# Reading an antibody interface on a bacterial 8-oxo-dGTP diphosphatase

The antibody Fv covered a mixed surface on a bacterial 8-oxo-dGTP diphosphatase: the end of a helix, neighbouring strands rich in basic residues, and loops bearing acidic ones. All structures and binding effects here were predicted by computer, not measured at the bench.

Target: MNPVKKVYAYVVRYVEGEPQILTLQPLENLSDLRVPRRILKNQEDTYSSVLQEVKDQTGIEEFEDMTFVTDDLWKSEDGNLYHRFFYRLVTADESGEVSDSDDFHMQWISREEQVPFQEGYGDYISRVF

Starting antibody: VH: QVQLQESGPGLVKPSETLSVTCTVSGGSISDGSYIWGWIRQPPGKGLEWIGSINAIGKTFYNPSLKSRVTISVDTSKNQFSLKLSSVTAADTAVYYCARRRRDDDDSEDDDPAGSFLHWGQGTLVTVSS VL: DIQMTQSPSTLSASVGDSVTITCRASQSLTNYRAWYQQKPGKAPKLLIYKTSILLSGVPSRFSGSGSGTEFTLTISSLQPDDFATYYCQQKFLSTYTFGQGTKLEIK

In silico complex, binder last:
């Protein structure tokens, strides 16, 4: 009955000193935004898993900083219980573009943009903006 | 339980358009959980991804073939199709259709995201004068 | 363009041997790496996805690993059913690239 571990990544870049966060919008239905995330199986390490998931999802390989933001116990709308871990990852590529995948449209959003996140994805974004 | 079956012309003359159709049963081409792909294999050679299409009709093409490829969906027949224009003998191959689960939270070990799990049997198309 | 080199092209081995097949990419990409098995006249069969995760029902003698530009398929204690052609595959964003294949033959 242990909660399932789930990691989330707030990938941040700075453009002229202002933070932007990388978002993923599902191409199939153009629904509300996500951030990179991974459901962990077995005893996978949360730090290495979130780093690898960001590399896999976005192709971003280099980070200047990576910090743990927080964790919580969270129950999804489906009733599943998760132990969630949130990380902040800072990329040095302030001018770089991240290409879309065949699953997601990827875009950087600024603090001023009022964008809807899917349930749970935006819960701690204010700590990294 | 999903089954994919290719049907094609068998023989196509050089410079004409090669057309192959994949019929889906035990599932729906409109299922937003899946991405549908075309992969080919010249006799005695390896696999080459041609392109993919999602449930809302967005296409993704191999850059080396993009100028000659069209992939489309016919939801009324539960089919998706490949057209390859201006063919040469180099386009002689077994043509496979396949599907993969899109990257979402609900993927499972027996229907994993990101890789083509379900394949048709393949159909040989020969380009010859 | 991302180039994939799979080696060896042909591998001769006996039942009970352990073998390793290697793929190298021209640049380091993602953890979306897969291995497929193909027998003559049949479609490819997915064995391993995301570098190291076995598809449900695949025997545990198959394993995958890798990082950076190189990833491997290892088959321990070869069985007669394992003699086939193997393809690596890497997905980057929307593009799928396959290796050239390795034919695993009985010695």
């Amino acid at each position: 009955m242990n909660p399932v571990k789930k990691v989330y990544a707030y990938v941040v870049r700075y453009v002229e000193g202002e933070p932007q966060i990388l978002t993923l919008q599902p191409l199939e239905n153009l629904s509300d935004l996500r951030v990179p995330r991974r459901i962990l199986k077995n005893q996978e390490d949360t730090y290495s898993s979130v780093l690898q998931e960001v590399k896999d999802q976005t192709g971003i390989e280099e980070f200047e900083d990576m910090t743990f933001v927080t964790d919580d116990l969270w129950k999804s709308e489906d009733g599943n219980l998760y132990h969630r871990f949130f990380y902040r990852l800072v990329t040095a590529d302030e001018s770089g573009e991240v290409s879309d995948s065949d699953d997601f449209h990827m875009q950087w959003i600024s603090r001023e943009e009022q964008v809807p996140f899917q349930e749970g994805y935006g819960d701690y974004i204010s700590r990294v903006f | 339980q999903v089954q994919l079956q290719e049907s094609g012309p068998g023989l196509v003359k050089p410079s004409e358009t090669l057309s192959v159709t994949c019929t889906v049963s035990g599932g729906s081409i409109s299922d937003g959980s899946y991405i549908w792909g075309w992969i080919r294999q010249p006799p005695g050679k390896g696999l080459e991804w041609i392109g993919s299409i999602n449930a809302i009709g967005k296409t993704f093409y191999n850059p080396s073939l993009k100028s000659r490829v069209t992939i489309s969906v016919d939801t009324s027949k539960n089919q998706f199709s490949l057209k390859l224009s201006s063919v040469t003998a180099a386009d002689t191959a077994v043509y496979y259709c396949a599907r993969r689960r899109r990257d979402d939270d609900d993927s499972e070990d027996d229907d994993p995201a990101g890789s083509f799990l379900h394949w048709g049997q393949g159909t040989l198309v020969t380009v010859s004068s | 363009d991302i180039q994939m080199t799979q080696s060896p092209s042909t591998l001769s081995a006996s039942v009970g041997d352990s073998v390793t097949i290697t793929c190298r990419a021209s640049q380091s990409l993602t953890n979306y790496r897969a291995w497929y098995q193909q027998k003559p006249g049949k479609a490819p069969k997915l064995l391993i996805y995301k570098t190291s995760i076995l598809l449900s029902g695949v025997p545990s003698r198959f394993s995958g690993s890798g990082s950076g530009t190189e990833f491997t398929l290892t088959i321990s204690s070869l069985q007669p059913d394992d003699f086939a052609t193997y393809y690596c595959q890497q997905k980057f964003l929307s593009t799928y690239t396959f290796g050239q294949g390795t034919k695993l033959e009985i010695k």

Antibody residues are marked VH or VL and numbered sequentially along each chain; unmarked residues belong to the target. Initially, CDR-H3 reached Arg34, Arg37 and Phe104, CDR-L1 lay against Asp56 and Gln57, and both chains surrounded Asp102. Each variant was compared with its parent, the best design up to that point.

## 1. VH F60H / VL L93N

VH Phe60 rested against Leu27 and Asp102, and VL Leu93 against Ser101. Replacing both gave a large predicted loss. The model could not place the variant reliably. Two hydrophobic side chains had become polar, perhaps weakening the packing, but their effects could not be separated.

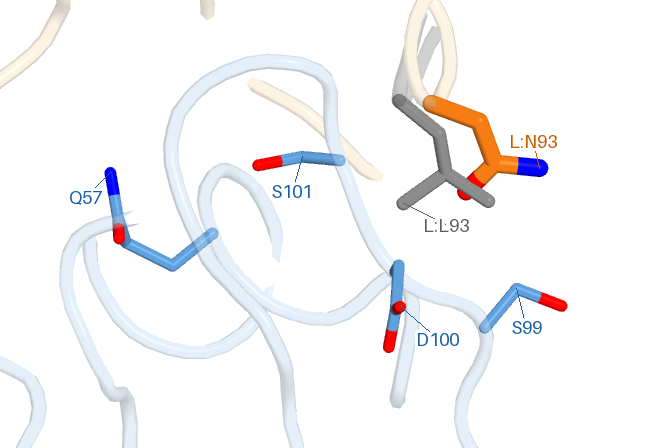
VL L93N laid onto the parent's pose near Ser99 and Ser101, with the old side chain gray, the new one orange and target residues blue. Throughout, dashed lines are the polar contacts of just the one model drawn; the text goes by what most predictions agree on, which may be fewer bonds.

## 2. VH R102G / VL L93F

VH Arg102 lay against Glu28, while VL Leu93 met Ser101. This variant was far less likely to bind, by the model, and had no dependable pose. Glycine may have loosened CDR-H3, or phenylalanine may have been too bulky.

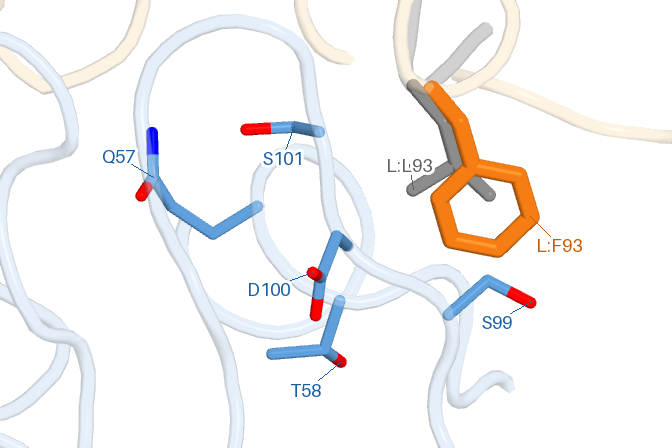
VL L93F laid onto the parent's pose beside Thr58, Ser99 and Ser101.

## 3. VH G32F/D105F

VH Gly32 only grazed Glu28, whereas VH Asp105 formed salt bridges with Lys6, Arg34 and Arg37 and a hydrogen bond with Tyr121. Predicted binding was about unchanged. VH Phe32 found no stable partner, but VH Phe105 nestled among Leu24, Arg34, Gln57, Phe104 and Tyr121. That packing may have offset the lost charge pairs.

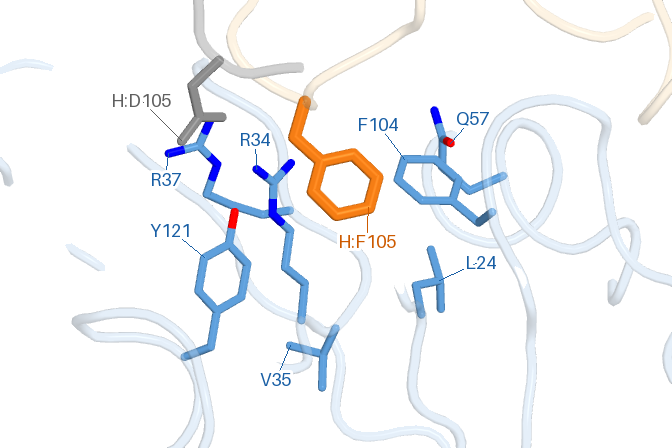
VH D105F among Leu24, Arg34, Phe104 and Tyr121, with the old binder laid onto the new pose.

## 4. VH N54D/I56P

In CDR-H2, VH Asn54 brushed Leu27, and VH Ile56 brushed Leu27 and Glu28. The variant underperformed badly in silico, with no trustworthy pose. Such light contacts hardly explained this; proline may have distorted the loop, or the aspartate may have repelled Glu28.

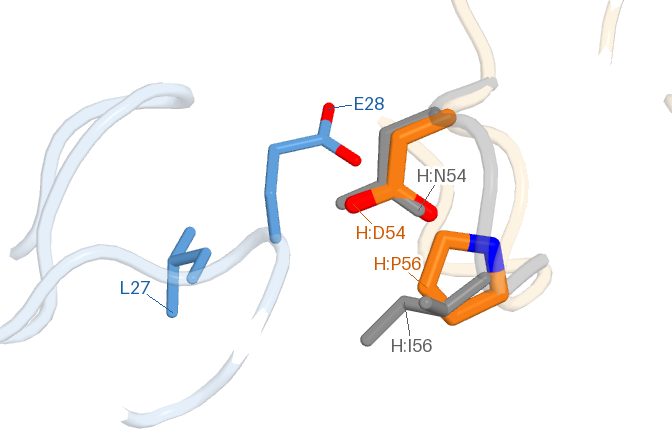
VH N54D/I56P laid onto the parent's pose near Leu27 and Glu28.

## 5. VH D103Y/D105E

VH Asp103 paired with Arg37 and hydrogen-bonded to Gln57, but sat close to the target's acidic Glu53 and Asp103. VH Asp105 bridged Lys6, Arg34 and Arg37. Together, the changes were predicted to boost binding, and this variant became the parent.

VH Tyr103 hydrogen-bonded to Glu53 and lay against Gln57, Asp103 and Phe104, keeping a backbone hydrogen bond to Asp103. VH Glu105 retained the links to Arg34 and Tyr121, while VH Asp106 picked up Arg37. Trading charge repulsion for a hydrogen bond plausibly helped, although neither change was tried alone.

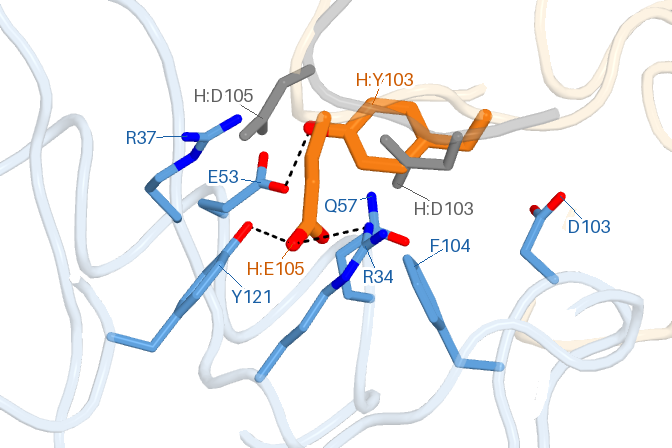
VH D103Y/D105E with Arg34, Arg37, Glu53, Phe104 and Tyr121.

## 6. VL L93T

In the new parent, VL Leu93 contacted Thr58 and Ser101. Threonine brought a predicted loss. It merely skimmed those residues, Gly59 and Asp102, suggesting that it was too short to fill the space between the helix end and the loop.

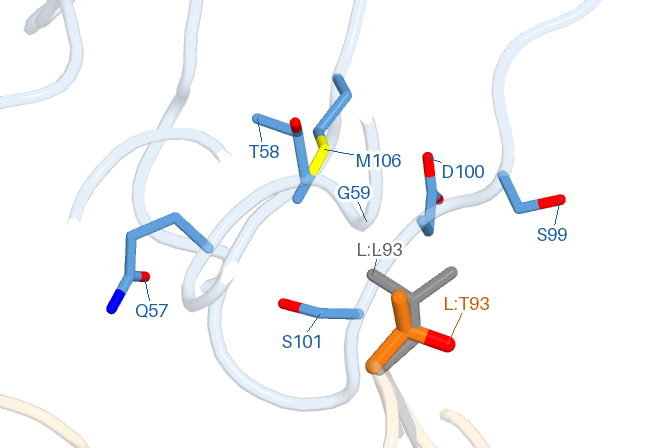
VL L93T near Thr58, Gly59 and Ser101.

## 7. VH Y103R

VH Tyr103 had been bonding to Glu53 and leaning on Gln57, Asp103 and Phe104. Arginine was predicted to diminish binding sharply. It made a salt bridge with Glu53 but lost Phe104, and VL Tyr32 lost its hydrogen bond to Gln57. A positive charge near Arg37 may have added to the cost of removing the ring.

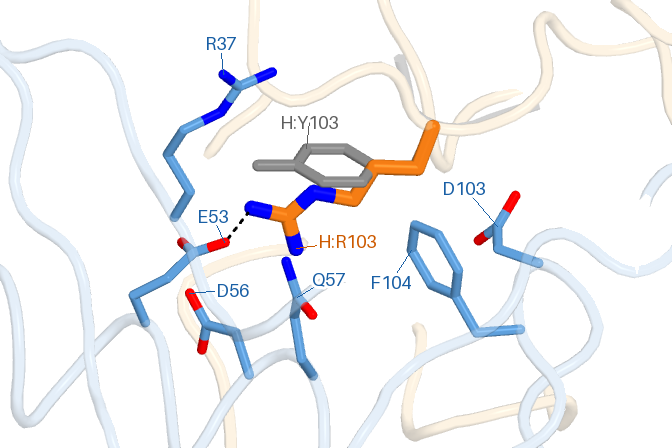
VH Y103R among Arg37, Glu53, Gln57 and Phe104.

## 8. VH K58Y

VH Lys58 touched Leu27 and formed a salt bridge with Asp100. The tyrosine variant outperformed the parent in silico and replaced it. The ring kept the Leu27 contact without the salt bridge, while distant CDR-H3 gained two, from VH Asp106 to Lys6 and from VH Asp109 to Lys41. The benefit may therefore have been indirect.

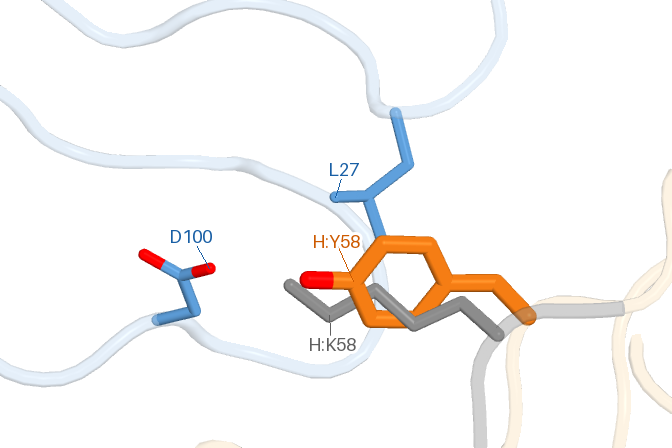
VH K58Y beside Leu27 and Asp100.

## 9. VH E105P / VL S94A

VH Glu105 engaged Arg34, Arg37 and Tyr121, and VL Ser94 touched Ser101 and Asp102. The model found the variant about as likely to bind as the parent, which was retained. VH Pro105 gave up those contacts for a backbone hydrogen bond with Ile39, while VL Ala94 kept both neighbours. Apparently neither the acid nor the hydroxyl was essential.

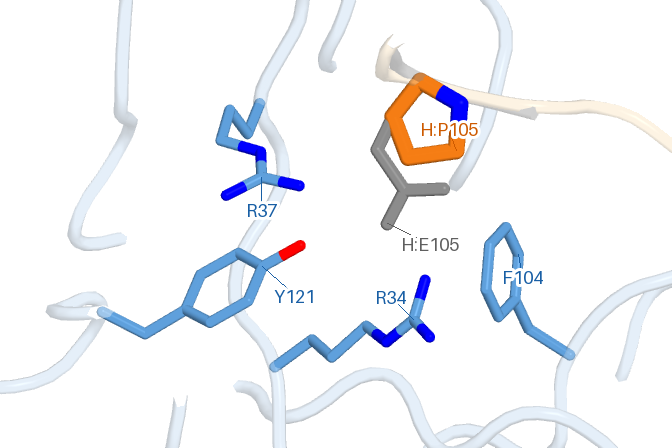
VH E105P near Arg34, Arg37 and Tyr121.

## 10. VH Y103W / VL L29I

VH Tyr103 linked Glu53 with Phe104, and the backbone of VL Leu29 hydrogen-bonded to Lys55. The result was a predicted loss. VH Trp103 lay against Pro26, Arg34 and Phe104, abandoning Glu53, and VH Glu105 lost its salt bridge to Arg34. VL Ile29 only grazed Glu61. Either a poorly fitting larger ring or the lost Lys55 bond could have been responsible.

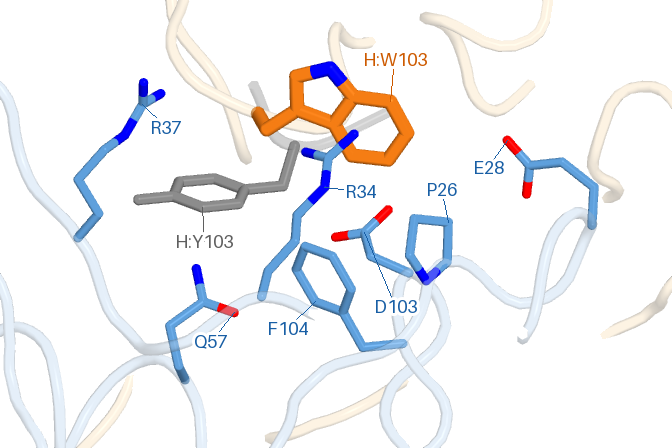
VH Y103W near Pro26, Arg34 and Phe104.

## 11. VH I35T/F60M

VH Ile35 sat against Asp102, and VH Phe60 spanned Leu27, Ser101 and Asp102. By the model, this pair made binding less likely. VH Thr35 scarcely reached the target's Asp103, and VH Met60 touched only Asp100. VH Arg100 gained contacts with Asp102, but these seemingly could not replace the hydrophobic cover around it.

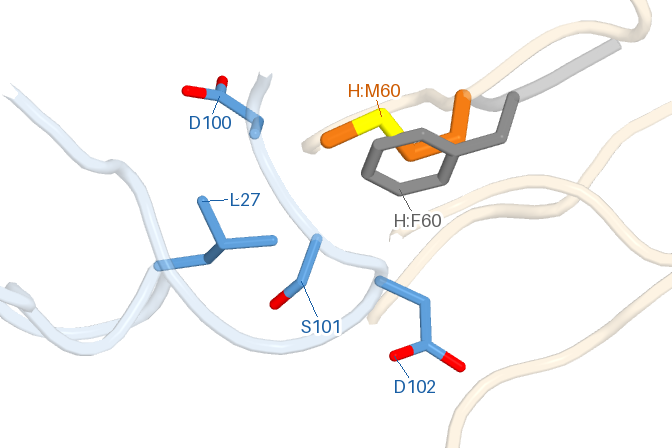
VH F60M beside Leu27, Asp100, Ser101 and Asp102.

## 12. VH I56V/D106E

VH Ile56 rested on Glu28, and VH Asp106 paired with Lys6 and Arg37. These conservative changes were roughly neutral in silico and were not kept. VH Val56 still met Glu28, and VH Glu106 held Arg37 but not Lys6, suggesting that the Lys6 bridge was dispensable.

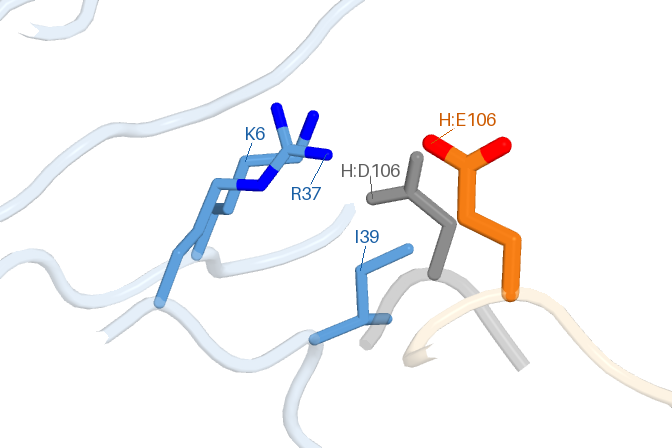
VH D106E near Lys6 and Arg37.

## 13. VL T30D

VL Thr30 lay against Asp56 in the helix. Aspartate was predicted to diminish binding. It touched Lys55 and Asp56, setting two carboxylates side by side, and their repulsion was the likeliest cause. VH Asp109 also lost its bridge to Lys41.

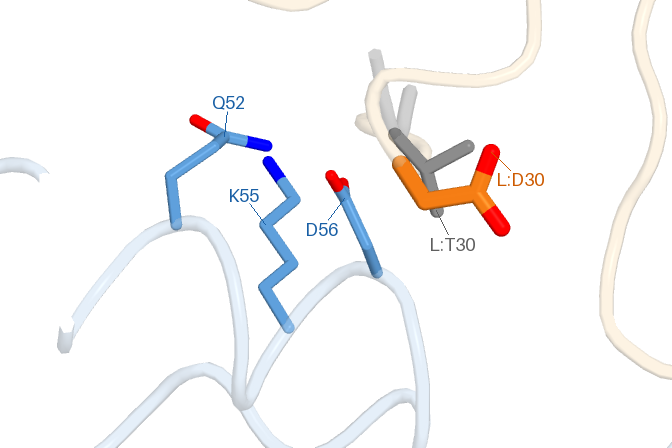
VL T30D beside Lys55 and Asp56.

## 14. VH Y58V

VH Tyr58 contacted only Leu27. Valine left predicted binding essentially level, and the parent stayed. VH Val58 had no lasting target contact, so the ring's packing probably did not account for the gain in variant 8. Removing lysine may have mattered more, though the contacts did not show why.

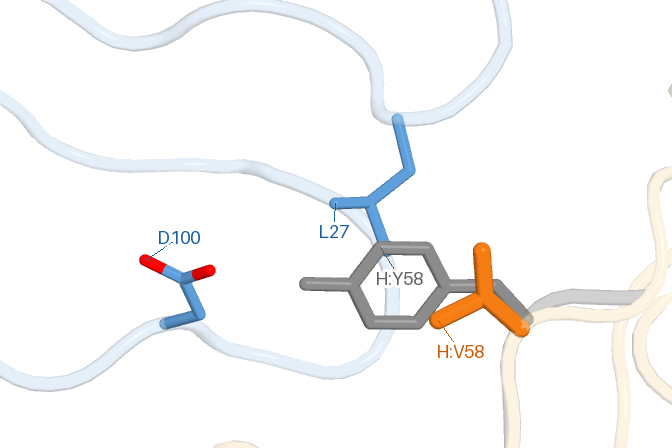
VH Y58V near Leu27 and Asp100.

## 15. VH Y103G

Glycine removed the VH Tyr103 side chain that met Glu53, Gln57, Asp103 and Phe104. The variant underperformed in silico. At this position only the backbone bond to Asp103 survived, and VH Glu105 let go of Arg37 and Tyr121. Tyrosine thus seemed both to fill its site and to steady the loop.

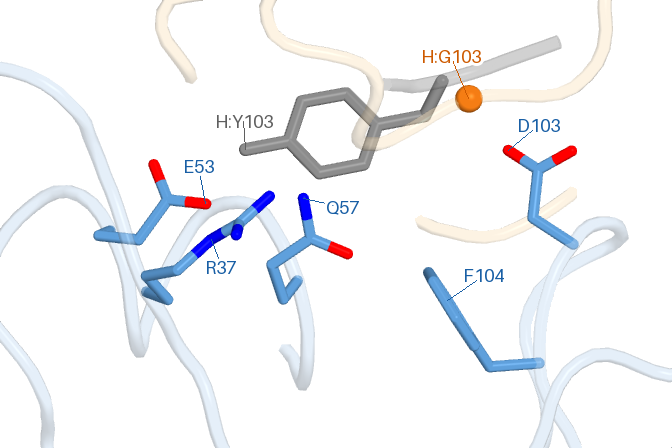
VH Y103G among Glu53, Gln57, Asp103 and Phe104.

## 16. VL T30N/Y32R

VL Thr30 and VL Tyr32 both touched Asp56, and the tyrosine hydrogen-bonded to Gln57. A large predicted loss followed. Both replacements still reached Asp56, but the arginine formed no salt bridge. The Gln57 bond vanished, as did the bonds from VL Ser28 and VL Leu29 to Lys55. CDR-L1 appeared to have loosened on the helix, through either change or both.

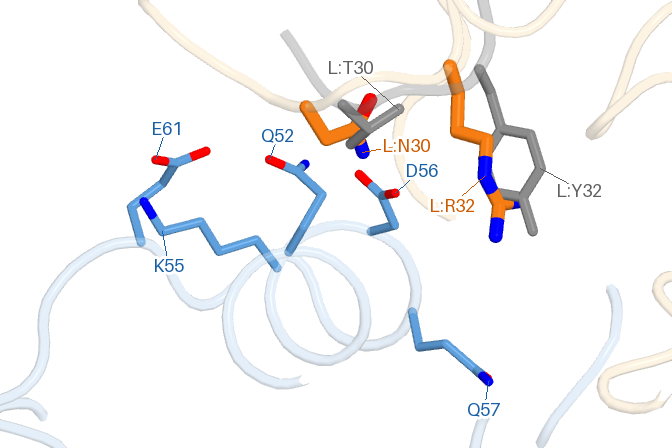
VL T30N/Y32R beside Lys55, Asp56 and Gln57.

## 17. VH D106P / VL S94T

VH Asp106 bridged Lys6 and Arg37, while VL Ser94 met Ser101 and Asp102. The model rated this variant much less likely to bind. The pose shifted: VH Pro106 touched Asn80 instead, and VH Tyr103 lost its bond to Glu53. VL Thr94 kept its neighbours, which made the lost acid or a kinked CDR-H3 the likelier, though unproven, cause.

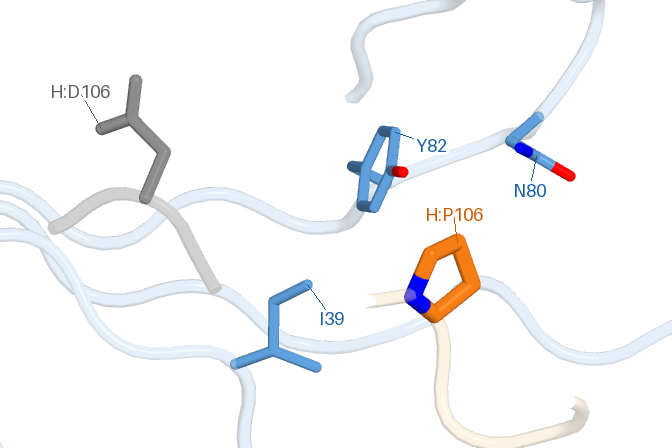
VH D106P near Ile39, Asn80 and Tyr82, with the old binder laid onto the new pose.

## What the predictions favor

The best design was variant 8, carrying VH K58Y/D103Y/D105E. It far outperformed the starting antibody in silico, and its interface was predicted with confidence.

Final antibody: VH: QVQLQESGPGLVKPSETLSVTCTVSGGSISDGSYIWGWIRQPPGKGLEWIGSINAIGYTFYNPSLKSRVTISVDTSKNQFSLKLSSVTAADTAVYYCARRRRYDEDSEDDDPAGSFLHWGQGTLVTVSS VL: DIQMTQSPSTLSASVGDSVTITCRASQSLTNYRAWYQQKPGKAPKLLIYKTSILLSGVPSRFSGSGSGTEFTLTISSLQPDDFATYYCQQKFLSTYTFGQGTKLEIK

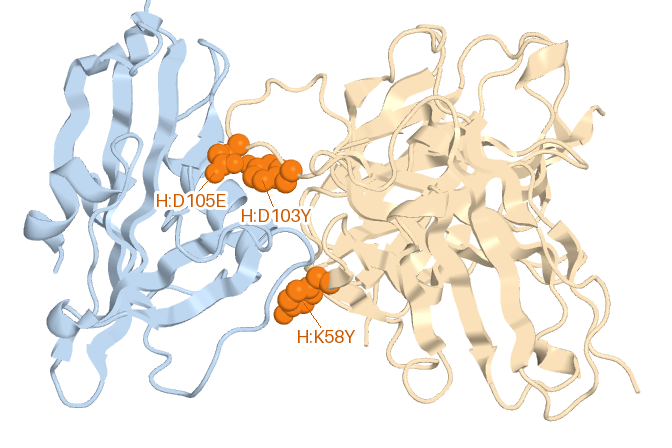
The whole final complex, with the target pale blue, the binder pale orange and side chains differing from the start as orange spheres.

The predictions favored tyrosine at VH 103, where one neutral side chain could bond to Glu53 and lie against Gln57 and Phe104. Arginine and glycine fared worse, as did tryptophan in a paired change. Next to it, an acid at VH 106 suited Arg37, while VH 105 tolerated quite different side chains.

Around Ser101 and Asp102, the better designs kept hydrophobic VH Ile35, VH Phe60 and VL Leu93, with alanine or serine at VL 94. VH Arg100, VL Lys91 and VL Tyr96 supplied polar partners for Asp102 but were never varied. Along the helix, the model preferred neutral VL Thr30 with VL Tyr32 bonded to Gln57. At VH 58, tyrosine surpassed lysine, and valine did about as well as tyrosine.

The predictions argued against an acid beside Asp56, a shorter side chain at VL 93, and trading the VH 103 ring for a salt bridge. Proline at VH 56 or VH 106 and glycine at VH 102 also warranted caution, although each appeared only alongside another change.